# Reshaping a minibinder's interface with a DUF4920 protein

The target was a DUF4920 domain-containing protein from Gemmatimonadota. Its site combined a patch of β-strands, presenting a tyrosine and aliphatic side chains, with a neighbouring helix and loop and several charged residues.

Target sequence: MRSALIASMPSLLVAMSCATVGGLRTEPLDRGVARRYSAPFDSVMTVVPAAVVSAGLDLKESQCYGDSLCVVIGTEGMTVGPSGNMGSMARVVVEATGDATIIRVLSRRRMANQVAAKEDYSLEILSQIEARLGLPHL

Starting binder sequence: QQQRRREQRRILREVIRAVERAIRQLQQQIQQGQQQQQQQRRRFRRSQRGLRRLKAGEATQDDFSFLAQQLRRAGASNEIIRAAAQVGLFAMSA

Modelled complex:
Amino acid sequence: MRSALIASMPSLLVAMSCATVGGLRTEPLDRGVARRYSAPFDSVMTVVPAAVVSAGLDLKESQCYGDSLCVVIGTEGMTVGPSGNMGSMARVVVEATGDATIIRVLSRRRMANQVAAKEDYSLEILSQIEARLGLPHL
Amino acid sequence: QQQRRREQRRILREVIRAVERAIRQLQQQIQQGQQQQQQQRRRFRRSQRGLRRLKAGEATQDDFSFLAQQLRRAGASNEIIRAAAQVGLFAMSA
Repeated sequence: MRSALIASMPSLLVAMSCATVGGLRTEPLDRGVARRYSAPFDSVMTVVPAAVVSAGLDLKESQCYGDSLCVVIGTEGMTVGPSGNMGSMARVVVEATGDATIIRVLSRRRMANQVAAKEDYSLEILSQIEARLGLPHL
Repeated sequence: QQQRRREQRRILREVIRAVERAIRQLQQQIQQGQQQQQQQRRRFRRSQRGLRRLKAGEATQDDFSFLAQQLRRAGASNEIIRAAAQVGLFAMSA
């Protein structure tokens, strides 16, 4: 029971050490697992939302600055079962560099007691992006 | 907490200086008698409004997005464009 599991979680100091969407949003934008693609910014941005969803996250927010830098945040939502509020989240920074694009994925865990073992969505998100761009990559 | 505020202020000042350089470049283009003069003057005025709001701590996300675009058009480094985005995200989270 998702509600019972969340409701039974005690108010611990763990909440003081929790990663939040606001904290993730404001982390330095050059952090995370970085990959450079020989693909234009617009092509990469077209596939990023679907890649985040395919990796298992709900899209939470997206903010773009001009035509060369966007920030997308995904979270495990209520539809992902008991780990909704307490699940992982990821930030995808998409940045144009000349004719290429750099992606940086930063993954964070909200709570130490989440039931899901996976804490890092970075490689899965990057793999989904590469698949959708038709690029073989490790 | 206080070191994060000092770092945020340092980043903001760097962005402001970069925006000022970009606005000067745009002004020079206007002075060279361009056929797109009316469109460039609208961009100049909007850039000036954005800069005023940025200095006053009142910039909107639309202002940050527009200024980031002007920085790119002026040839600013990716580091500066990323800094402008960072400041926008700080404001969004405040």

The 94-residue minibinder met this site with its third and fourth helices. Helix 3 lay along target residues Gln63 to Ser68, while helix 4 reached from the target's Glu95 to its Arg25. Each design was made from the best one so far, the baseline, and compared with it. All structures and outcomes came from computation, not from experiment.

## Gln69Phe + Ala85Arg

Gln69, on helix 3, only grazed target Gly66 and Asp67, whereas Ala85, on helix 4, sat against target Tyr65 and Leu69. Changing both was predicted to be severely damaging, and the starting design remained the baseline. No reliable binding arrangement emerged. Arginine probably could not fit where a methyl group had been, although the phenylalanine may have contributed.

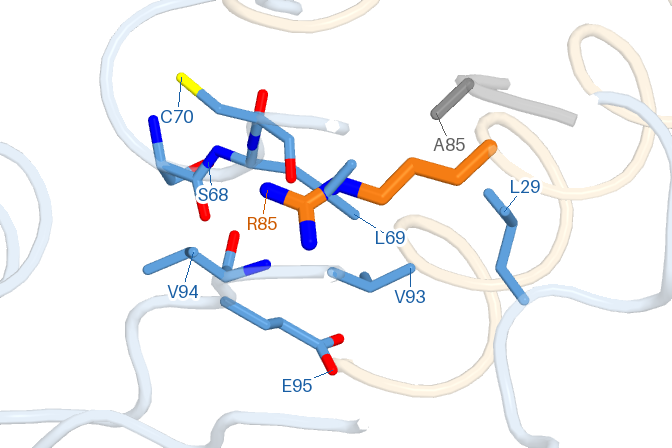
Ala85Arg overlaid on the earlier pose near target Leu29, Leu69 and Glu95, with the old side chain gray, the new one orange and target residues blue. The close-ups each come from a single predicted structure, whose polar contacts are dashed; the text follows the consensus of the predictions, so the two can differ.

## Arg72Tyr + Gln86Ser

Arg72 formed a salt bridge with target Asp67, hydrogen-bonded to its backbone and touched target Ser68. Gln86 lay on target Leu29 and bonded to the target backbone at Thr26, Glu27 and Leu29. This pair was expected to reduce affinity sharply. The binder could not be placed with confidence, perhaps because serine was too short to reach the loop, tyrosine lacked the charge, or both.

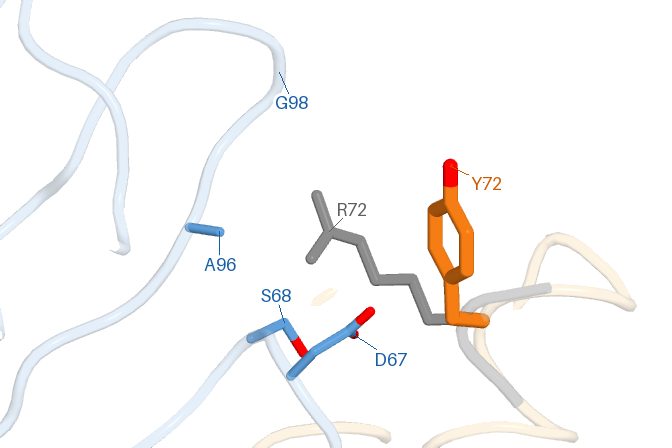
Arg72Tyr overlaid on the earlier pose, beside target Asp67 and Ser68.

## Ala84Val + Ser93Asn

On helix 4, Ala84 had no consistent contact with the target, and Ser93 hydrogen-bonded to target Arg25. The modelled interaction got stronger, and this design became the baseline.

Asn93 kept the bond to Arg25, added one to the backbone of target Gly22, and rested against target Gly22 and Thr26. Binder Leu89 lost its backbone bond to target Tyr65. The longer amide plausibly helped by reaching further along the target helix, but Val84, still away from the target, could have acted within the binder.

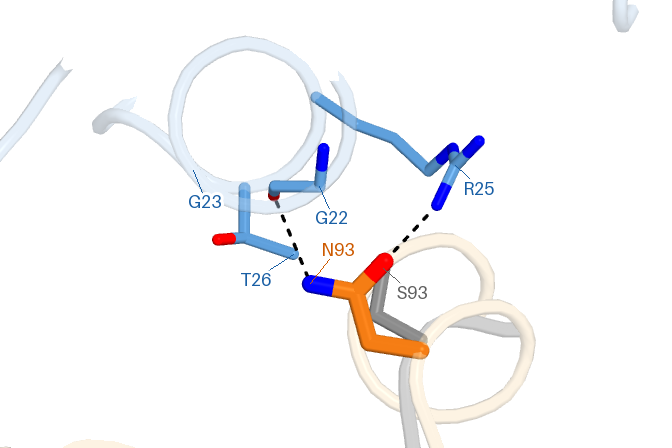
Ser93Asn with target Gly22, Gly23, Arg25 and Thr26.

## Ser65Asn + Met92Gln

Binder Ser65 leaned on target Tyr65 and hydrogen-bonded to the backbone of the flanking Cys64 and Gly66. Met92, on helix 4, touched target Arg25 and Gln63. Together the changes were expected to hurt, and they were not kept.

Asn65 still bonded to Gly66 but gave up Cys64 and Tyr65, and binder Leu89 also came off that tyrosine. Gln92 stayed on Arg25 and gained a bond to target Glu61. A poorer fit at binder position 65 may have outweighed this and the new bonds made by binder Gln61 and Arg72.

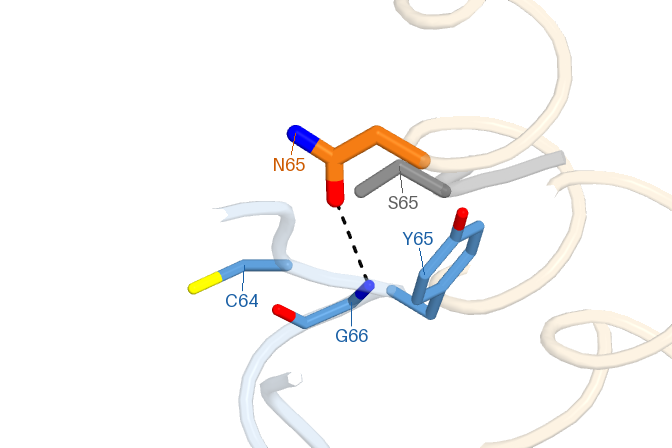
Ser65Asn with target Cys64, Tyr65 and Gly66.

## Phe64Asp + Ile81Val

Phe64 on helix 3 rested against target Tyr65, and Ile81 on helix 4 against target Leu69. The modelled interaction became much weaker, with no convincing complex. Both changes removed hydrophobic surface, and burying a carboxylate beside the tyrosine ring would probably have been costly.

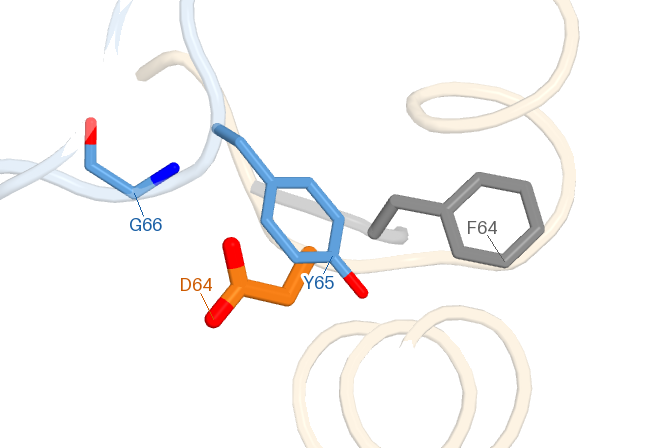
Phe64Asp with target Tyr65 and Gly66.

## Gln61Asp + Met92Phe

Binder Gln61, on helix 3, touched target Gln63 and hydrogen-bonded to target Tyr65, while Met92 lay against target Arg25 and Gln63. These changes were expected to reduce affinity. Asp61 scarcely reached Gln63 and lost the tyrosine bond, and Phe92 retained only Arg25. The short acid and rigid ring seemed less able to follow the strand than the flexible originals.

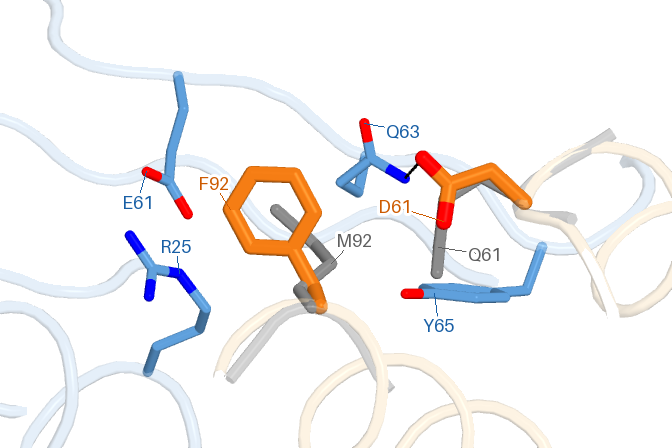
Gln61Asp + Met92Phe with target Arg25, Glu61, Gln63 and Tyr65.

## Ser65Leu + Arg82Lys

Ser65 held the target backbone at Cys64 and Gly66. Arg82, on helix 4, lay across target Leu29 and Leu69 and formed a salt bridge with target Glu95, close to the like charge of target Arg104. The pair was predicted to be highly damaging, and no dependable pose was found. Leucine put bulk in place of a hydroxyl, and lysine kept the charge without arginine's broad guanidinium group; either could have been responsible.

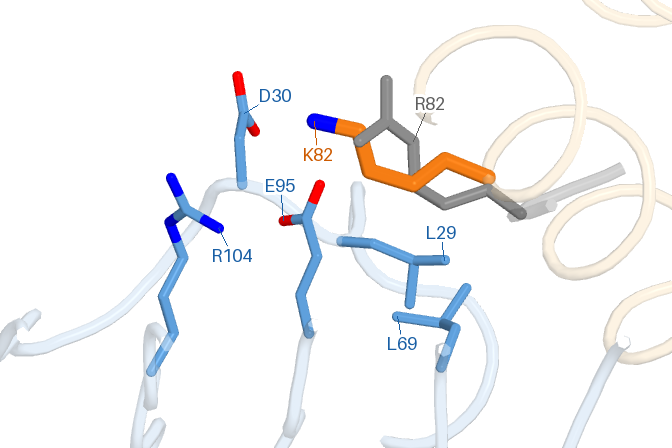
Arg82Lys with target Leu29, Asp30, Leu69, Glu95 and Arg104.

## Phe64Pro + Arg82Gln

Phe64 contacted target Tyr65, and Arg82 paired with target Glu95. Replacing them was expected to hurt badly, and the binder's position became uncertain. Proline probably disturbed helix 3 as well as removing the ring, while neutral glutamine could not form the salt bridge.

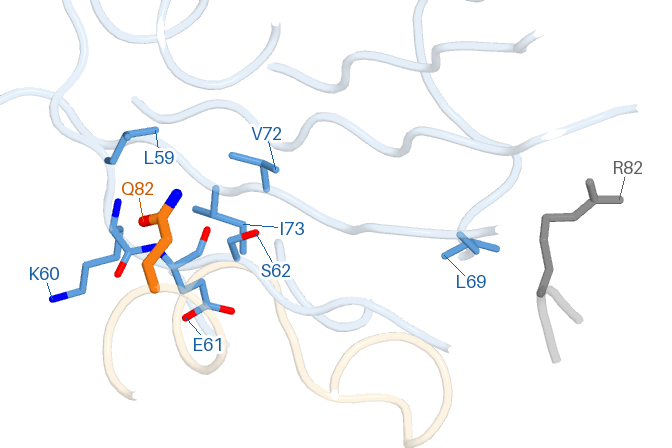
Arg82Gln overlaid on the earlier pose, with target residues including Leu59, Glu61 and Leu69.

## Arg72Lys + Gln86Leu

In this baseline Arg72 simply touched target Ser68, while Gln86 bonded to the target backbone at Thr26, Glu27 and Leu29. The changes were predicted to be tolerated, but without a gain the baseline stood. Lys72 kept the Ser68 contact, and Leu86 settled against Thr26 and Leu29. Nonpolar packing apparently made up for the lost hydrogen bonds, whose net value can be modest because they compete with water.

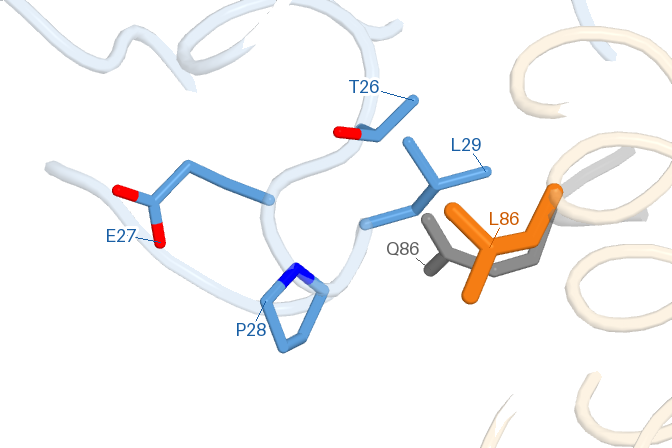
Gln86Leu with target Thr26, Glu27, Pro28 and Leu29.

## Gln69Arg + Arg82Glu

Gln69 brushed target Gly66 and Asp67, and Arg82 stretched over target Leu29 and Leu69 to Glu95. A large reduction in affinity was expected, and the model gave no trustworthy complex. The likeliest cause was an acid facing target Glu95, with target Asp30 nearby, though the effect of Arg69 could not be separated.

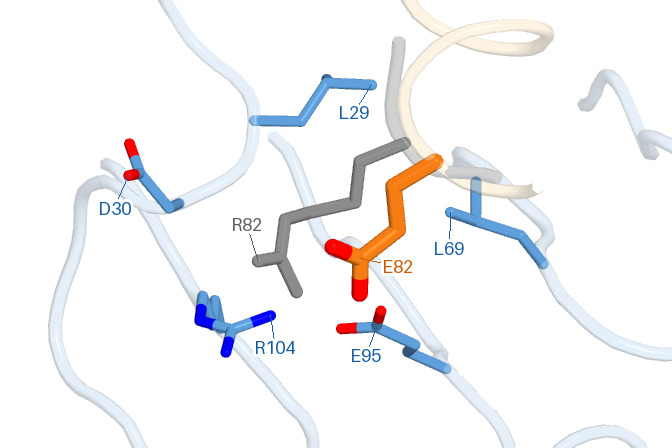
Arg82Glu overlaid on the earlier pose, near target Asp30, Glu95 and Arg104.

## Gln35Gly + Met92Gln

Gln35 lay in a binder loop with no lasting target contact, and Met92 touched target Arg25 and Gln63. This combination was expected to enhance affinity greatly, and it joined Ala84Val + Ser93Asn in the baseline.

Gln92 kept the packing against Arg25 and hydrogen-bonded to target Glu61, so an amide of about methionine's length seemed to suit this charged corner. Gly35 made no steady contact but may have eased the loop's conformation, so the credit could not be assigned. The result also suggested that Ser65Asn had been the liability when paired with Met92Gln earlier.

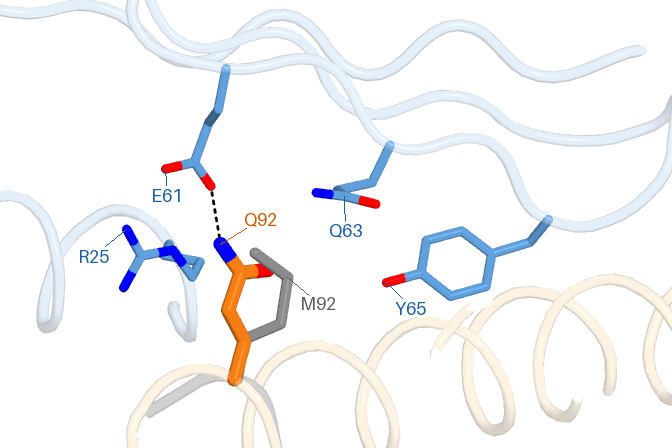
Met92Gln with target Arg25, Glu61, Gln63 and Tyr65.

## Phe64Tyr + Arg72Lys

Phe64 sat against target Tyr65, and Arg72 now hydrogen-bonded to target Ser68. The modelled interaction was essentially unchanged, and neither change was carried forward. Tyr64 preserved the ring contact, and Lys72 formed a salt bridge with target Asp67. Binder Gln69 engaged target Gly66 and Asp67, but binder Gln61, Asn78 and Ile81 lost contacts, so gains and losses may have cancelled.

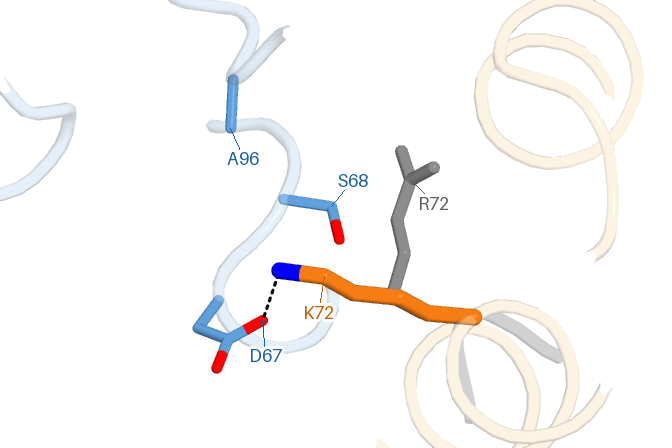
Arg72Lys with target Asp67, Ser68 and Ala96.

## Gln86Tyr + Asn93Trp

Both original amides bonded to target backbone, Gln86 at Thr26, Glu27 and Leu29, and Asn93 at Gly22; Asn93 also bonded to target Arg25. With aromatics in their place, the modelled interaction got weaker. Tyr86 touched Thr26, and Trp93 lay on Gly22 and Arg25, but the hydrogen bonds were gone. Binder Gln92 also lost target Arg25 and Glu61, suggesting that the large rings disturbed a neighbour too.

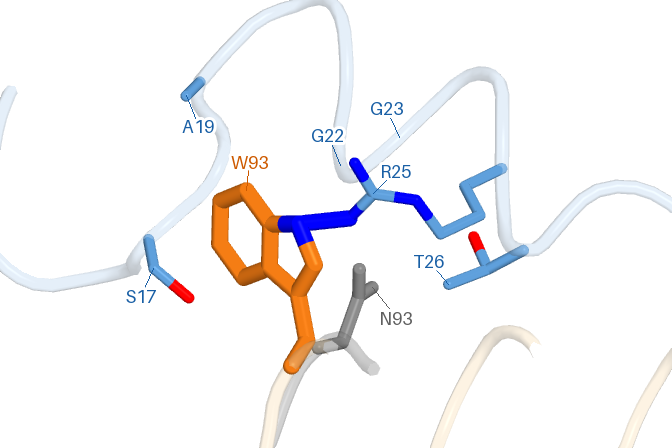
Asn93Trp with target Gly22, Gly23, Arg25 and Thr26.

## Gln69Val + Arg72Leu

On helix 3, Gln69 made only glancing contact with target Gly66, and Arg72 bonded to target Ser68. This design was predicted to be very damaging to binding and yielded no well-defined pose. Such light contacts did not readily explain so large an effect, although nonpolar side chains may have suited this polar turn poorly, and valine is a weak helix former.

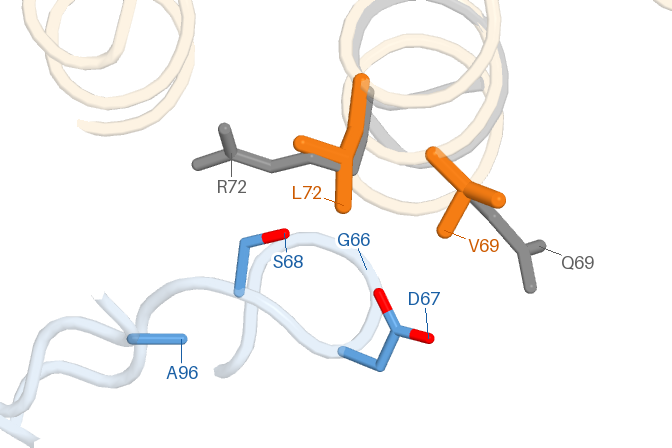
Gln69Val + Arg72Leu overlaid on the earlier pose, near target Gly66, Asp67 and Ser68.

## Asn78Phe + Leu89Tyr

On helix 4, Asn78 touched target Glu95 and bonded to the backbone of target Ala96, while Leu89 rested on target Arg25 and Leu29. The changes were expected to hurt considerably.

Phe78 moved to target Thr97 and Gly98. Tyr89 bonded to the Arg25 backbone and added contacts with target Gln63, Tyr65 and Val71. However, the binder shifted: its Gln61 lost target Gln63 and Tyr65, and its Ser65 lost the main-chain bond to target Gly66. The added bulk seemed to gain local contacts at the expense of helix 3.

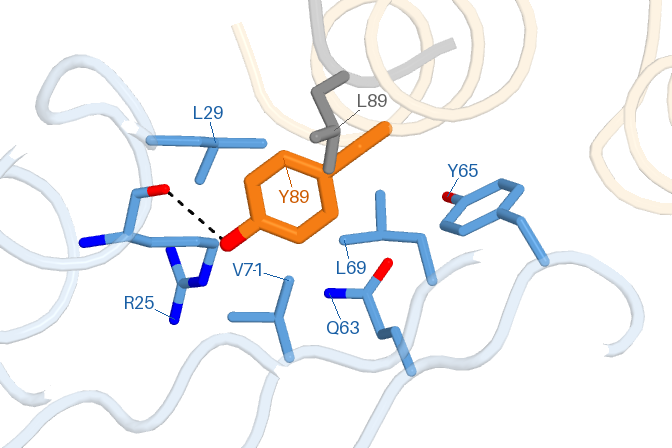
Leu89Tyr with the old binder overlaid on the new pose, among target Arg25, Leu29, Tyr65 and Val71.

## Gln61Glu + Phe64Tyr

Binder Gln61 packed and hydrogen-bonded with target Gln63 and Tyr65 and bonded to the target's Cys64 backbone. Phe64 touched the same tyrosine. Predicted affinity hardly moved, so the baseline was retained. Glu61 kept the hydrogen bonds to Gln63 and Tyr65, and Tyr64 kept the ring contact. Set beside the earlier aspartate, this suggested that reach mattered more than neutrality at binder position 61.

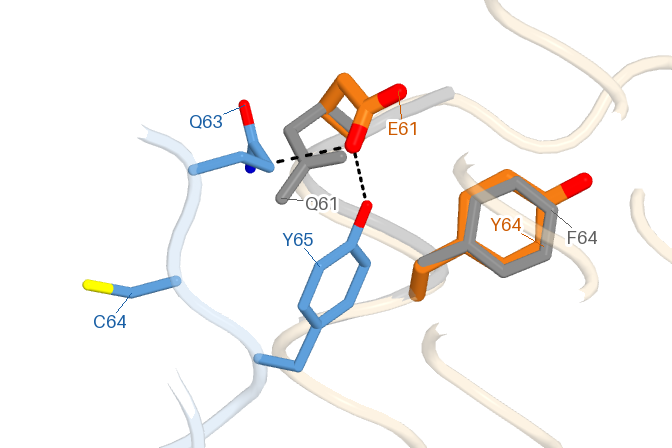
Gln61Glu + Phe64Tyr with target Gln63, Cys64 and Tyr65.

## Ser65Ala + Leu89Glu

The Ser65 hydroxyl bonded to the target backbone at Cys64 and Gly66, and Leu89 lay against target Arg25 and Leu29. Here the modelled interaction got far weaker. Ala65 retained only the main-chain bond to Gly66. Glu89 left Leu29, touched target Arg25, Tyr65 and Val71 and bonded to the tyrosine, while binder Asn78 lost its contacts. Removing the hydroxyl and placing a charge in a largely nonpolar patch were both plausible costs.

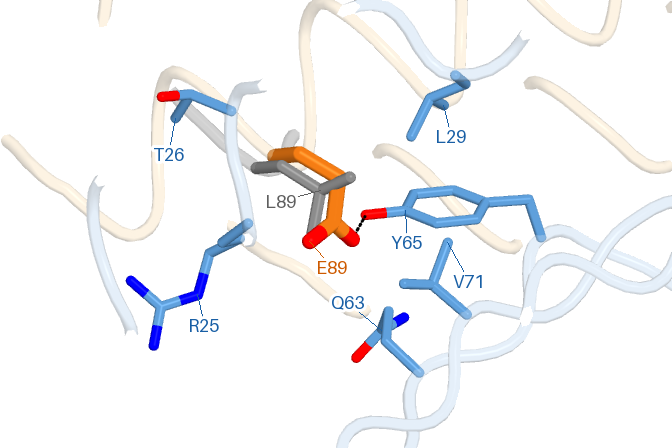
Leu89Glu with target Arg25, Leu29, Tyr65 and Val71.

## Gln69His + Asn78Tyr

Gln69 skimmed target Gly66, and Asn78 engaged target Glu95 and Ala96. The pair was predicted to be tolerated, with no advantage, and was not adopted. His69 remained peripheral, while Tyr78 lay on target Ala96 and Thr97 and bonded to the backbone of target Gly98. This edge apparently had room for a ring, which pointed to Leu89Tyr as the likelier problem in Asn78Phe + Leu89Tyr.

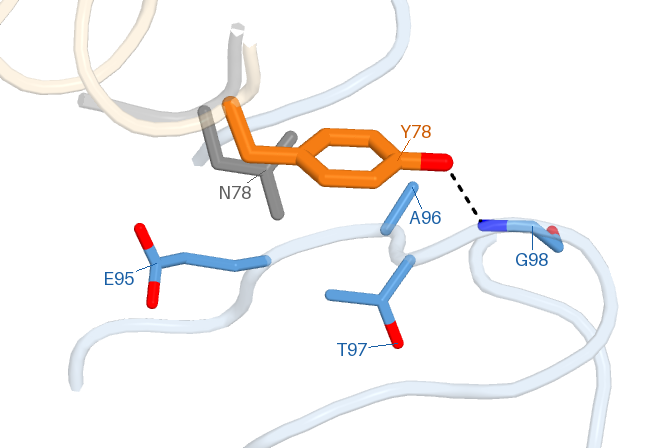
Asn78Tyr with target Glu95, Ala96, Thr97 and Gly98.

## Phe64Trp + Ala68Arg

Phe64 and Ala68, a turn apart on helix 3, both pressed against target Tyr65. Enlarging them was expected to reduce affinity drastically, and no credible docking remained. The space around the tyrosine was probably too tight for arginine, tryptophan or the two together.

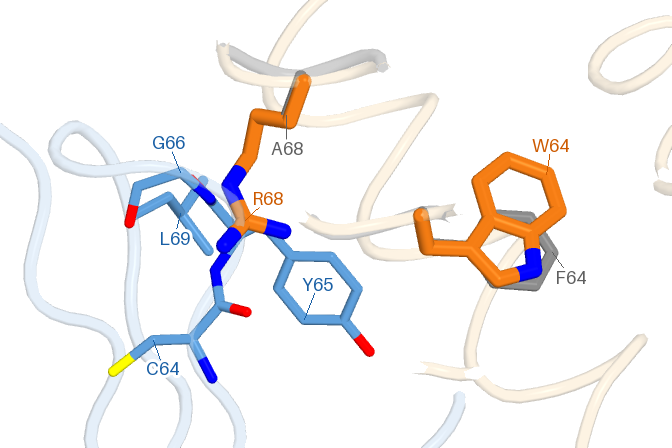
Phe64Trp + Ala68Arg overlaid on the earlier pose, near target Cys64, Tyr65, Gly66 and Leu69.

## Gln35Gly + Ala84Val + Met92Gln + Ser93Asn

The best design overall carried these four changes. Its interface was predicted with confidence, and its modelled interaction was far stronger than that of the starting design.

Final binder sequence: QQQRRREQRRILREVIRAVERAIRQLQQQIQQGQGQQQQQRRRFRRSQRGLRRLKAGEATQDDFSFLAQQLRRAGASNEIIRAVAQVGLFAQNA

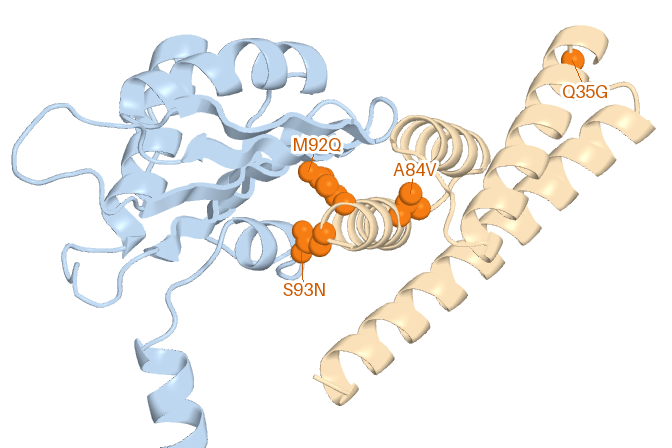
The whole final complex, with the target pale blue, the binder pale orange and the side chains that differ from the start as orange spheres.

## What this target wanted from a binder

Because changes came in pairs, the preferences at single positions remained inferences. The predictions favored a close, nonpolar fit around target Tyr65, Leu69 and Leu29. On the binder this meant phenylalanine or tyrosine at 64, alanine at 68 and 85, isoleucine at 81 and leucine at 89. They also favored serine at 65 to bond to the target backbone, and arginine at 82 to cover the target leucines and pair with target Glu95. Every design replacing either was predicted to bind less well.

Around that core, they favored polar side chains of suitable reach: glutamine or glutamate at binder position 61, glutamine at 92 facing target Glu61, and asparagine at 93 facing target Gly22 and Arg25. The last two arrived with binder Gly35 and Val84, whose contributions were unresolved. There was some latitude at binder positions 86 (glutamine or leucine), 72 (arginine or lysine), 78 (asparagine or tyrosine) and 69 (glutamine or histidine).

The predictions disfavored designs with arginine in place of the interface alanines, acids at 64, 82 or 89, proline in helix 3, no positive charge at 72, or large rings at 86, 89, 92 or 93. Extra contacts at one position were of little use when the binder lost its seating elsewhere.